Target, Sugar fermentation stimulation protein from Enterobacterales: MTKEAILNESISELSGYSSLKSEVKYGAERSRIDFMLQADSRPDCYIEVKSVTLAENEQGYFPDAVTERGQKHLRELMSVAAEGQRAVIFFAVLHSAITRFSPARHIDEKYAQLLSEAQQRGVEILAYKAEISAEGMALKKSLPVTL

Starting binder: QRRSIDELMDEILRTPDRARRNELYAELYRAIAEADGIDPEIRRRLRRMADEDGGEESLGKWLLSFILDPGANKRFREILAAFLRKRDRAARNQ

In silico complex, binder last:
């Protein structure tokens, strides 16, 4: 059952949708994407989320180890884009010292290559910094991404 | 004996070994799934996540979920916010 939701507009790139589904099967039955956003007369927006916890100085990196699953997720997002739907990889930056994001080429060179290829094929790359306060959790600050 | 959610959070933060930390995350997700006030759909997803070794990498997914749907389960939102606050404090003190 699809649950309709009122979407928060603090992430401007993800605004304007009227429903959210989680753990959505896509294409082959073995593929599951973290989220799908829908709105009338717009392409569906598929979102994979990665947590960024590795910091070297103020530079945030993903992944912190070679990730064949992460590589597979990028290939699935490229398939989404190839079929004319919107595909997004969203890096949630959970470390307060981080001010910029890059893929960890020094840890998983293939992931970094695939991320660049995904962008060239129309996958959008977003990175947002988590802000945790007494008032709650927020994702309001977009961070620059360098591939 | 079963550890409380707070005790699991604290143990995760003082555990440097990745494999052991992932086991603690699985235990944490199961403990949250069994807490009072957790919606059935959230409980099901937490149990699946615990079985699939959804360690620290899954925190961002939950955060984004609550930002996109702020009316979702209040109890889990509060638990997640508390944990993320503990994590950020620990990271700054290192």
């Amino acid at each position: 059952m699809t649950k309709e939701a009122i979407l928060n507009e603090s992430i401007s790139e993800l605004s304007g949708y009227s429903s959210l589904k989680s753990e959505v099967k896509y294409g082959a039955e073995r593929s599951r994407i973290d989220f799908m956003l829908q709105a009338d007369s717009r392409p569906d927006c598929y979102i994979e989320v990665k947590s960024v916890t590795l910091a070297e100085n103020e530079q945030g990196y993903f992944p912190d180890a070679v990730t064949e699953r992460g590589q597979k997720h990028l290939r699935e997002l490229m398939s989404v884009a190839a079929e004319g739907q919107r595909a997004v990889i969203f890096f949630a930056v959970l470390h307060s010292a981080i001010t910029r994001f890059s893929p960890a080429r020094h840890i998983d060179e293939k992931y970094a290559q695939l991320l660049s290829e995904a962008q060239q094929r129309g996958v959008e790359i977003l990175a947002y910094k988590a802000e945790i306060s007494a008032e709650g959790m927020a994702l309001k600050k977009s961070l620059p991404v360098t591939l | 004996q079963r550890r409380s959610i707070d005790e699991l959070m604290d143990e995760i933060l003082r555990t440097p070994d990745r494999a052991r930390r992932n086991e603690l995350y699985a235990e944490l997700y199961r403990a949250i799934a069994e807490a009072d006030g957790i919606d059935p759909e959230i409980r099901r997803r937490l149990r699946r996540m615990a079985d699939e070794d959804g360690g620290e990498e899954s925190l961002g997914k939950w955060l984004l979920s609550f930002i996109l749907d702020p009316g979702a389960n209040k109890r889990f939102r509060e638990i997640l916010a508390a944990f993320l606050r503990k994590r950020d404090r620990a990271a700054r003190n290192q």

All structures and outcomes here are predictions, with no binding experiment behind them.

## Mutant 1

L59F, L63Q and L84F together score far below the starting design. On binder helix 4, Phe59 loses the hold Leu59 had on target Leu94, and Gln63 trades packing against target Met137 and Leu139 for contact with Leu94 and a hydrogen bond to Ser51. Phe84, on helix 5, moves from target Ile132 to Leu94 and Met137. Binder Glu57 and Gly60 also lose their backbone hydrogen bonds to target Ser51, so the new contacts may be poor compensation.

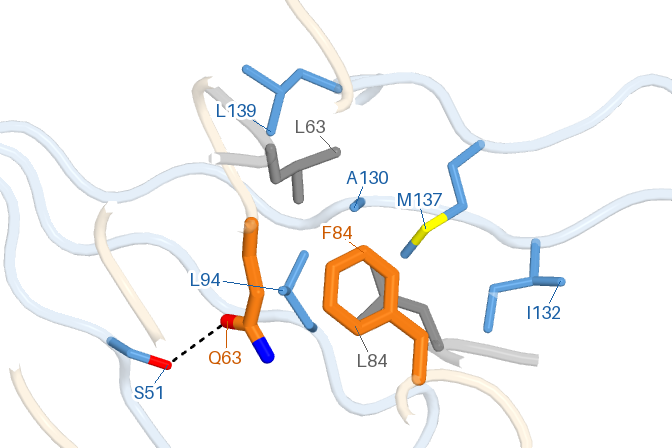
L63Q and L84F near target Ser51, Leu94, Ile132, Met137 and Leu139, with old side chains gray, new ones orange and target residues blue. Throughout, dashed lines are the polar contacts of just the one model drawn; some don't hold up in repeat predictions, and the text doesn't count them.

## Mutant 2

The combination L64R, G71A and R87L is predicted to be severely damaging. Binder Leu64 lies against target Phe35 and Phe90; arginine keeps Phe35 and forms a salt bridge with Asp34, but gives up Phe90, and the binder shifts. A charge plausibly suits this aromatic patch poorly. Binder Leu87 meets target Thr53 and His95, while loop position 71 still has no lasting contact.

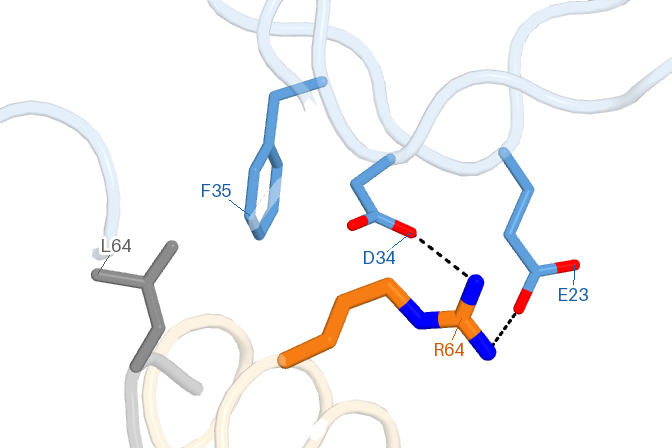
L64R near target Glu23, Asp34 and Phe35, with the old binder overlaid on the new pose.

## Mutant 3

With R48K, E56H and E57T, the binder underperforms badly in silico. It docks differently, and the salt bridges from binder Arg48 to target Glu23 and from binder Glu57 to target Arg69 disappear. His56 only grazes target Thr53, where the glutamate packed. No one loss can be singled out.

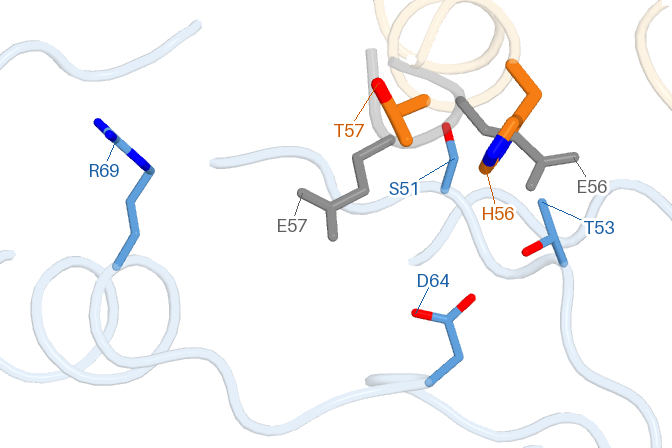
E56H and E57T beside target Ser51, Thr53, Asp64 and Arg69.

## Mutant 4

R48V, L64N and R77I score far below the incumbent. Asn64 leaves the target's phenylalanines for Val49 and Ser51, and the pose shifts. Val48 has no steady partner, while Ile77 finds target Ala134. Both polar replacements of binder Leu64 accompany a displaced binder, suggesting that the leucine helps seat helix 4.

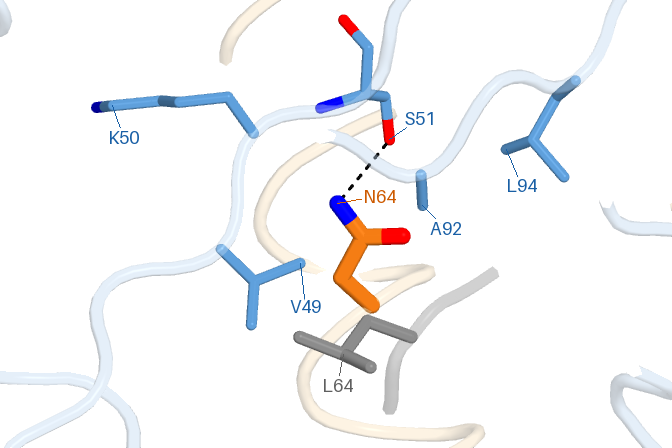
L64N near target Val49, Ser51 and Leu94, with the old binder overlaid on the new pose.

## Mutant 5

R18S, L59Q and R85A are predicted to be highly damaging. No reliable docking emerges, so only the old contacts offer clues: binder Arg18 paired with target Asp64, Leu59 rested on target Leu94, and Arg85 reached target Ile132 and the Ser133 backbone.

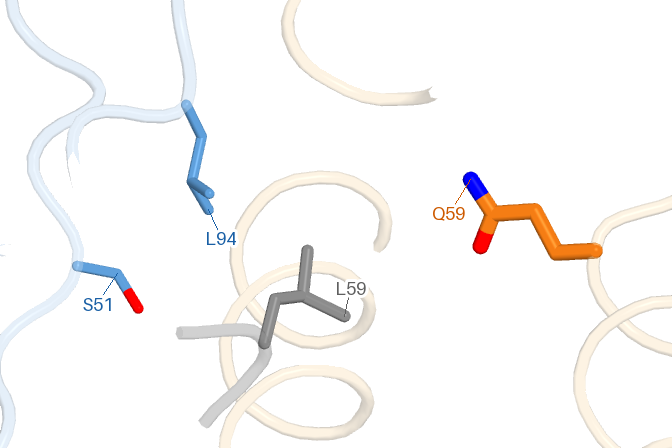
L59Q, overlaid on the earlier pose, near target Ser51 and Leu94.

## Mutant 6

The set R18K, L59Q and R85A also scores far below the incumbent. The binder's placement is again uncertain. Keeping a positive charge at position 18 of helix 2 is not enough to rescue this combination.

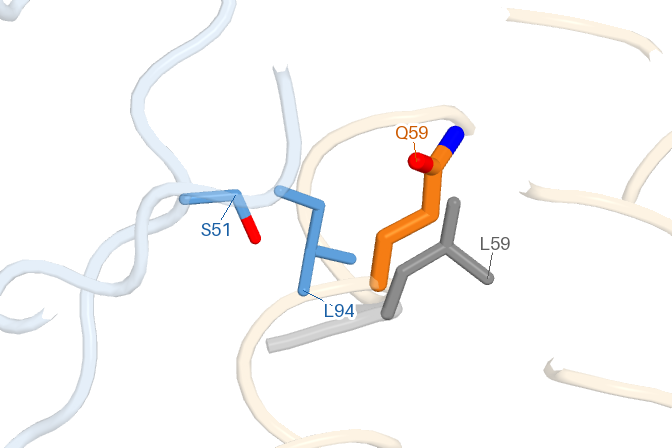
L59Q beside target Ser51 and Leu94.

## Mutant 7

R44Y, K61Y and A81D underperform heavily in silico. The model cannot place the binder with confidence. Tyrosine cannot reproduce the salt bridge from binder Lys61 to target Asp34, and Asp81 brings a charge to where alanine touched target Met137; either might contribute. Binder Arg44 had no regular partner.

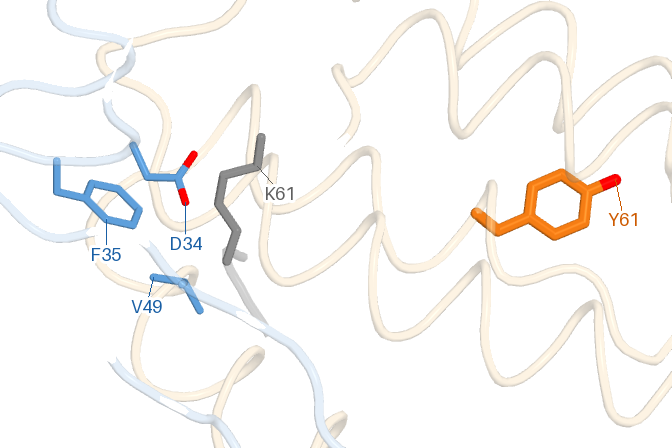
K61Y, overlaid on the earlier pose, near target Asp34, Phe35 and Val49.

## Mutant 8

Together, R18N, L84I and R87Y score below the incumbent. Ile84 retains target Ile132, and Tyr87 settles against target Thr53 and Leu94, which the arginine only brushed. Asn18 loses the salt bridge to target Asp64, a possible cost, though not an isolated one.

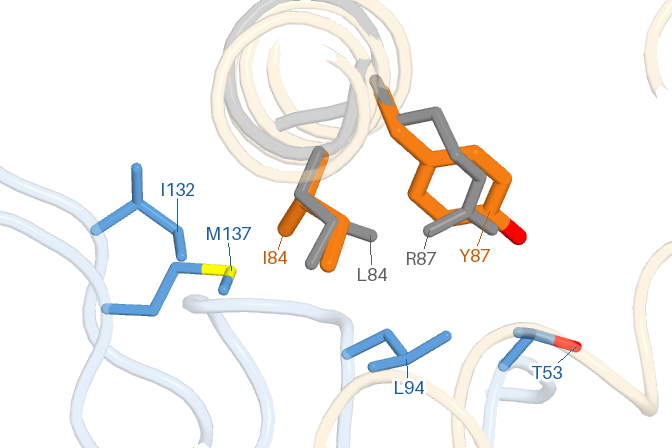
R87Y and L84I with target Thr53, Leu94, Ile132 and Met137.

## Mutant 9

A91L is predicted to be advantageous and becomes the incumbent. Both residues, near the end of helix 5, touch target His95, but leucine presumably covers the ring with more nonpolar surface. The gain comes even though binder Leu59 slips off target Leu94.

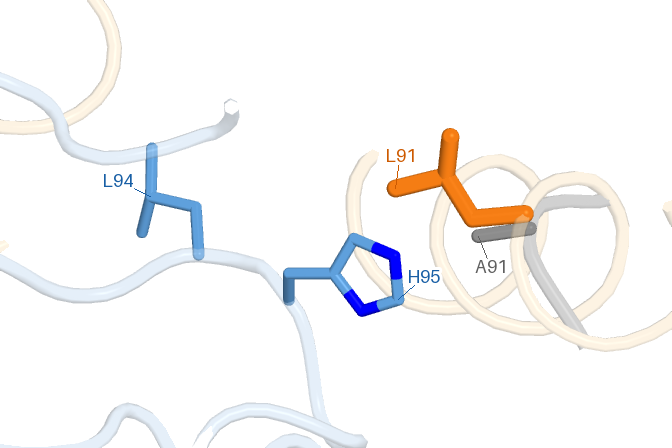
A91L next to target Leu94 and His95.

## Mutant 10

G54P, E57G and A81P fall far below the new incumbent in silico. No trustworthy pose results. Binder Glu57 had bonded to target Ser51, Ala81 had touched target Met137, and Gly54 had no stable contact. Proline could strain the loop at 54 or break helix 5 at 81, and glycine could loosen helix 4.

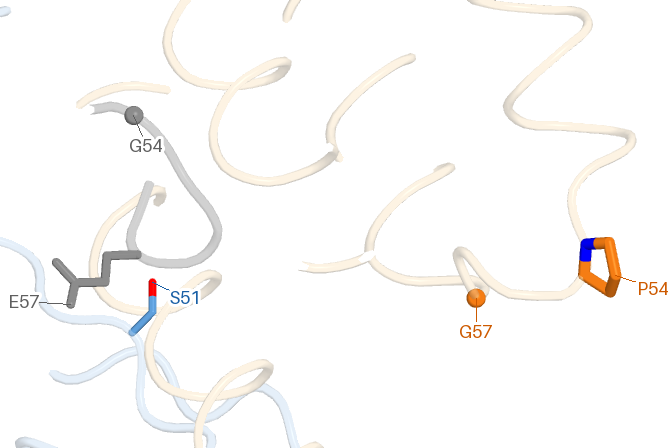
E57G and G54P, overlaid on the earlier pose, near target Ser51.

## Mutant 11

E57D is predicted to be tolerated, and the incumbent stays. The shorter acid keeps its backbone hydrogen bond to target Ser51, adds a bond to that residue's backbone and no longer crowds the like-charged target Asp64. These adjustments bring no clear net benefit.

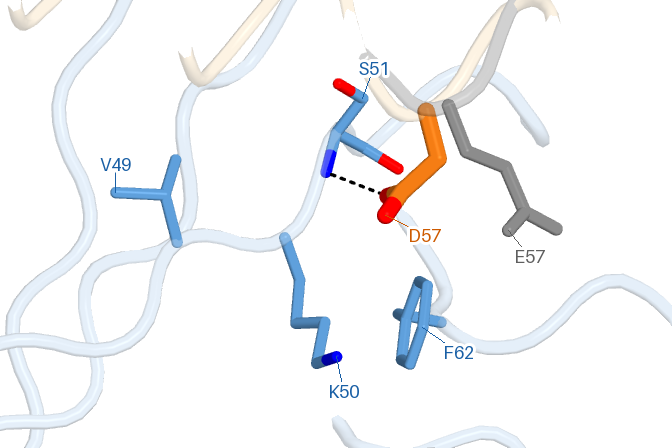
E57D among target Val49, Lys50, Ser51 and Phe62.

## Mutant 12

L63V scores level with the incumbent and is not kept. Valine still packs against target Met137 and Leu139, which the glutamine of mutant 1 abandoned. Nonpolar character may matter more here than length.

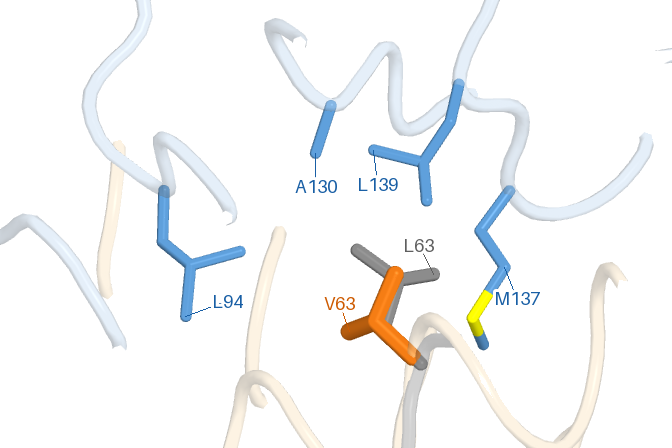
L63V facing target Leu94, Ala130, Met137 and Leu139.

## Mutant 13

With E57H, P70G and R92N, the design underperforms in silico. His57 preserves the backbone bond to target Ser51 and Asn92 the hydrogen bond to target Ser96, while Gly70 loses only a glancing touch on target Ile6. The contacts do not explain the decline.

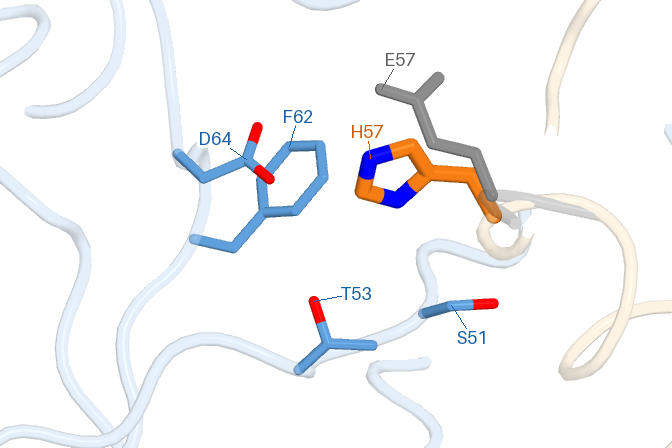
E57H near target Ser51, Thr53, Phe62 and Asp64.

## Mutant 14

A72L makes no appreciable predicted difference and is dropped. The leucine, in the loop between helices 4 and 5, merely skims target Lys3, probably burying too little surface to matter.

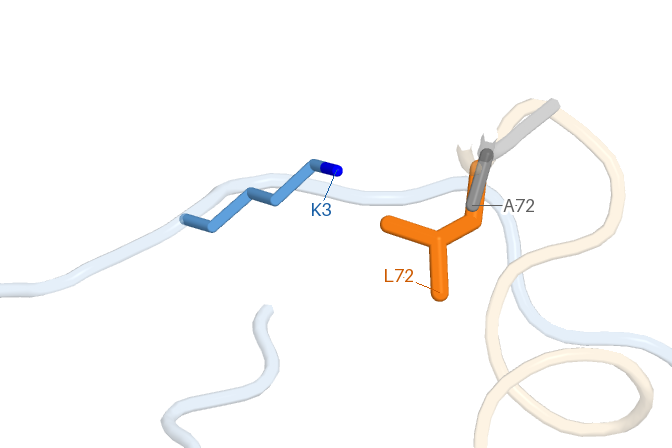
A72L near target Lys3.

## Mutant 15

E57D, A81R and R85A outperform the incumbent in silico, and all are carried forward. Arg81 keeps the alanine's contact with target Met137, adds Gly136 and takes over the hydrogen bond to the Ser133 backbone from binder Arg85, one helical turn away. Ala85 hardly reaches target Ile132. Since E57D alone was neutral, the relocated arginine, with its long nonpolar stem and hydrogen-bonding tip, is the likeliest source of the gain.

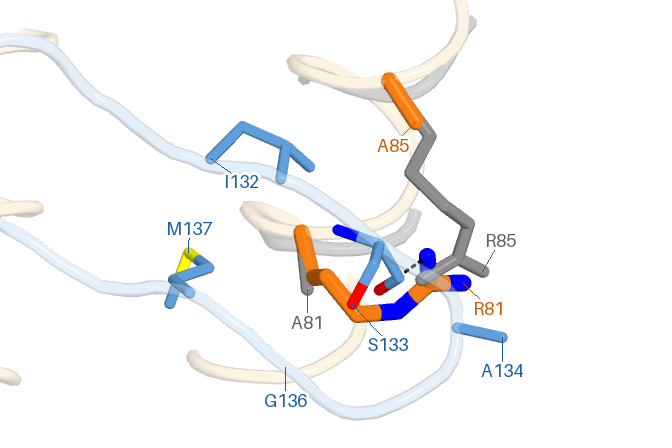
A81R and R85A along target Ile132, Ser133, Gly136 and Met137.

## Mutant 16

R45Q, R48I and D57Q are predicted to be tolerated, leaving the incumbent in place. Gln45 still lies against target Glu23, and Gln57 keeps the bond to target Ser51 while reaching Phe62. Ile48 forfeits the salt bridge to target Glu23, but binder Lys61 picks one up. The Arg48 pairing thus looks dispensable here, cautioning against blaming its loss for mutants 3 and 4.

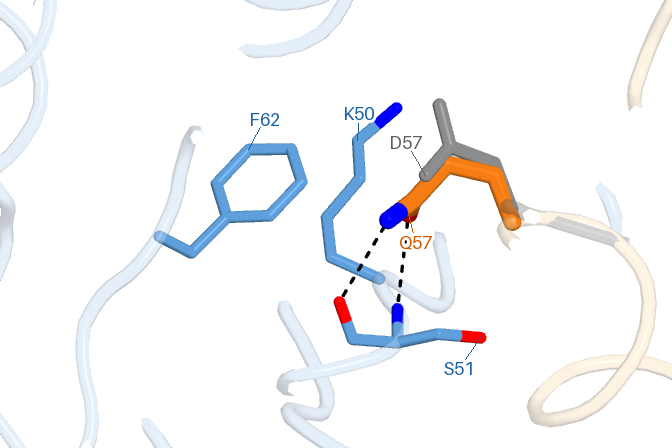
D57Q beside target Lys50, Ser51 and Phe62.

## Mutant 17

S58G, D69N and R87M score above the incumbent and are kept. Met87 replaces a hydrogen bond to the backbone of target Leu94 with packing against that residue, a natural fit for a flexible nonpolar chain. Gly58 gives up a faint touch on target Ser51, and Asn69 remains peripheral, near target Glu4 and Ala5. Binder Arg18 gains contact with target Ala65, and Arg45 a hydrogen bond to target Ser22. Credit cannot be assigned to one change.

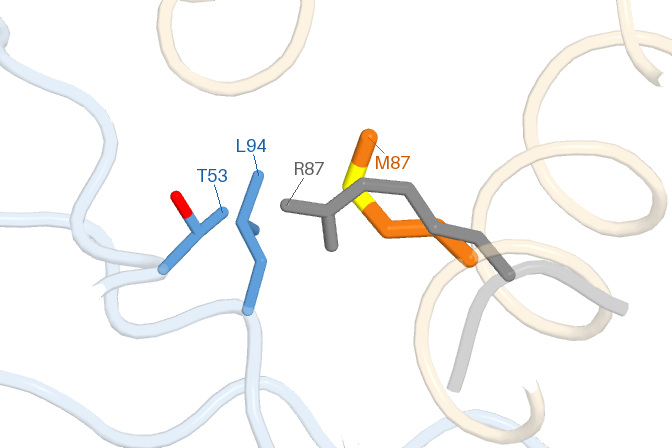
R87M beside target Thr53 and Leu94.

## The resulting design

Mutant 17 is the best overall, scoring far above the start with a confidently modelled interface. It carries E57D, S58G, D69N, A81R, R85A, R87M and A91L.

Final binder: QRRSIDELMDEILRTPDRARRNELYAELYRAIAEADGIDPEIRRRLRRMADEDGGEDGLGKWLLSFILNPGANKRFREILRAFLAKMDRALRNQ

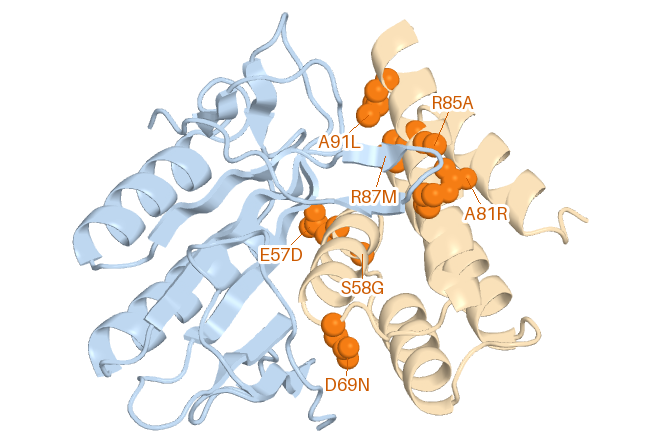
The final complex, with the target pale blue, the binder pale orange and side chains that differ from the start as orange spheres.

## What the target wants

The predictions favor a nonpolar face on binder helix 4: Leu59 on target Leu94, Leu64 on Phe35 and Phe90, leucine or valine at 63 on Met137 and Leu139, and the unvaried Phe66, Ile67 and Leu68 on Met137, Leu139 and Leu20 respectively. The binder backbone at 56, 57 and 60 bonds to target Ser51, and position 57 accepts glutamate, aspartate or glutamine.

On helix 5, the models favor Leu91 against target His95, the only gain traced to a single change. The best design also places Arg81 at target Ser133 and Met137, Leu84 at Ile132, Met87 at Leu94 and Asp88 at Ser96. Among its salt bridges, binder Arg18 to target Asp64 and binder Lys61 to target Asp34 seem worth preserving.

Polar residues at binder positions 59, 63 and 64, and proline or aspartate at 81, are best avoided, although each was tested only alongside other changes.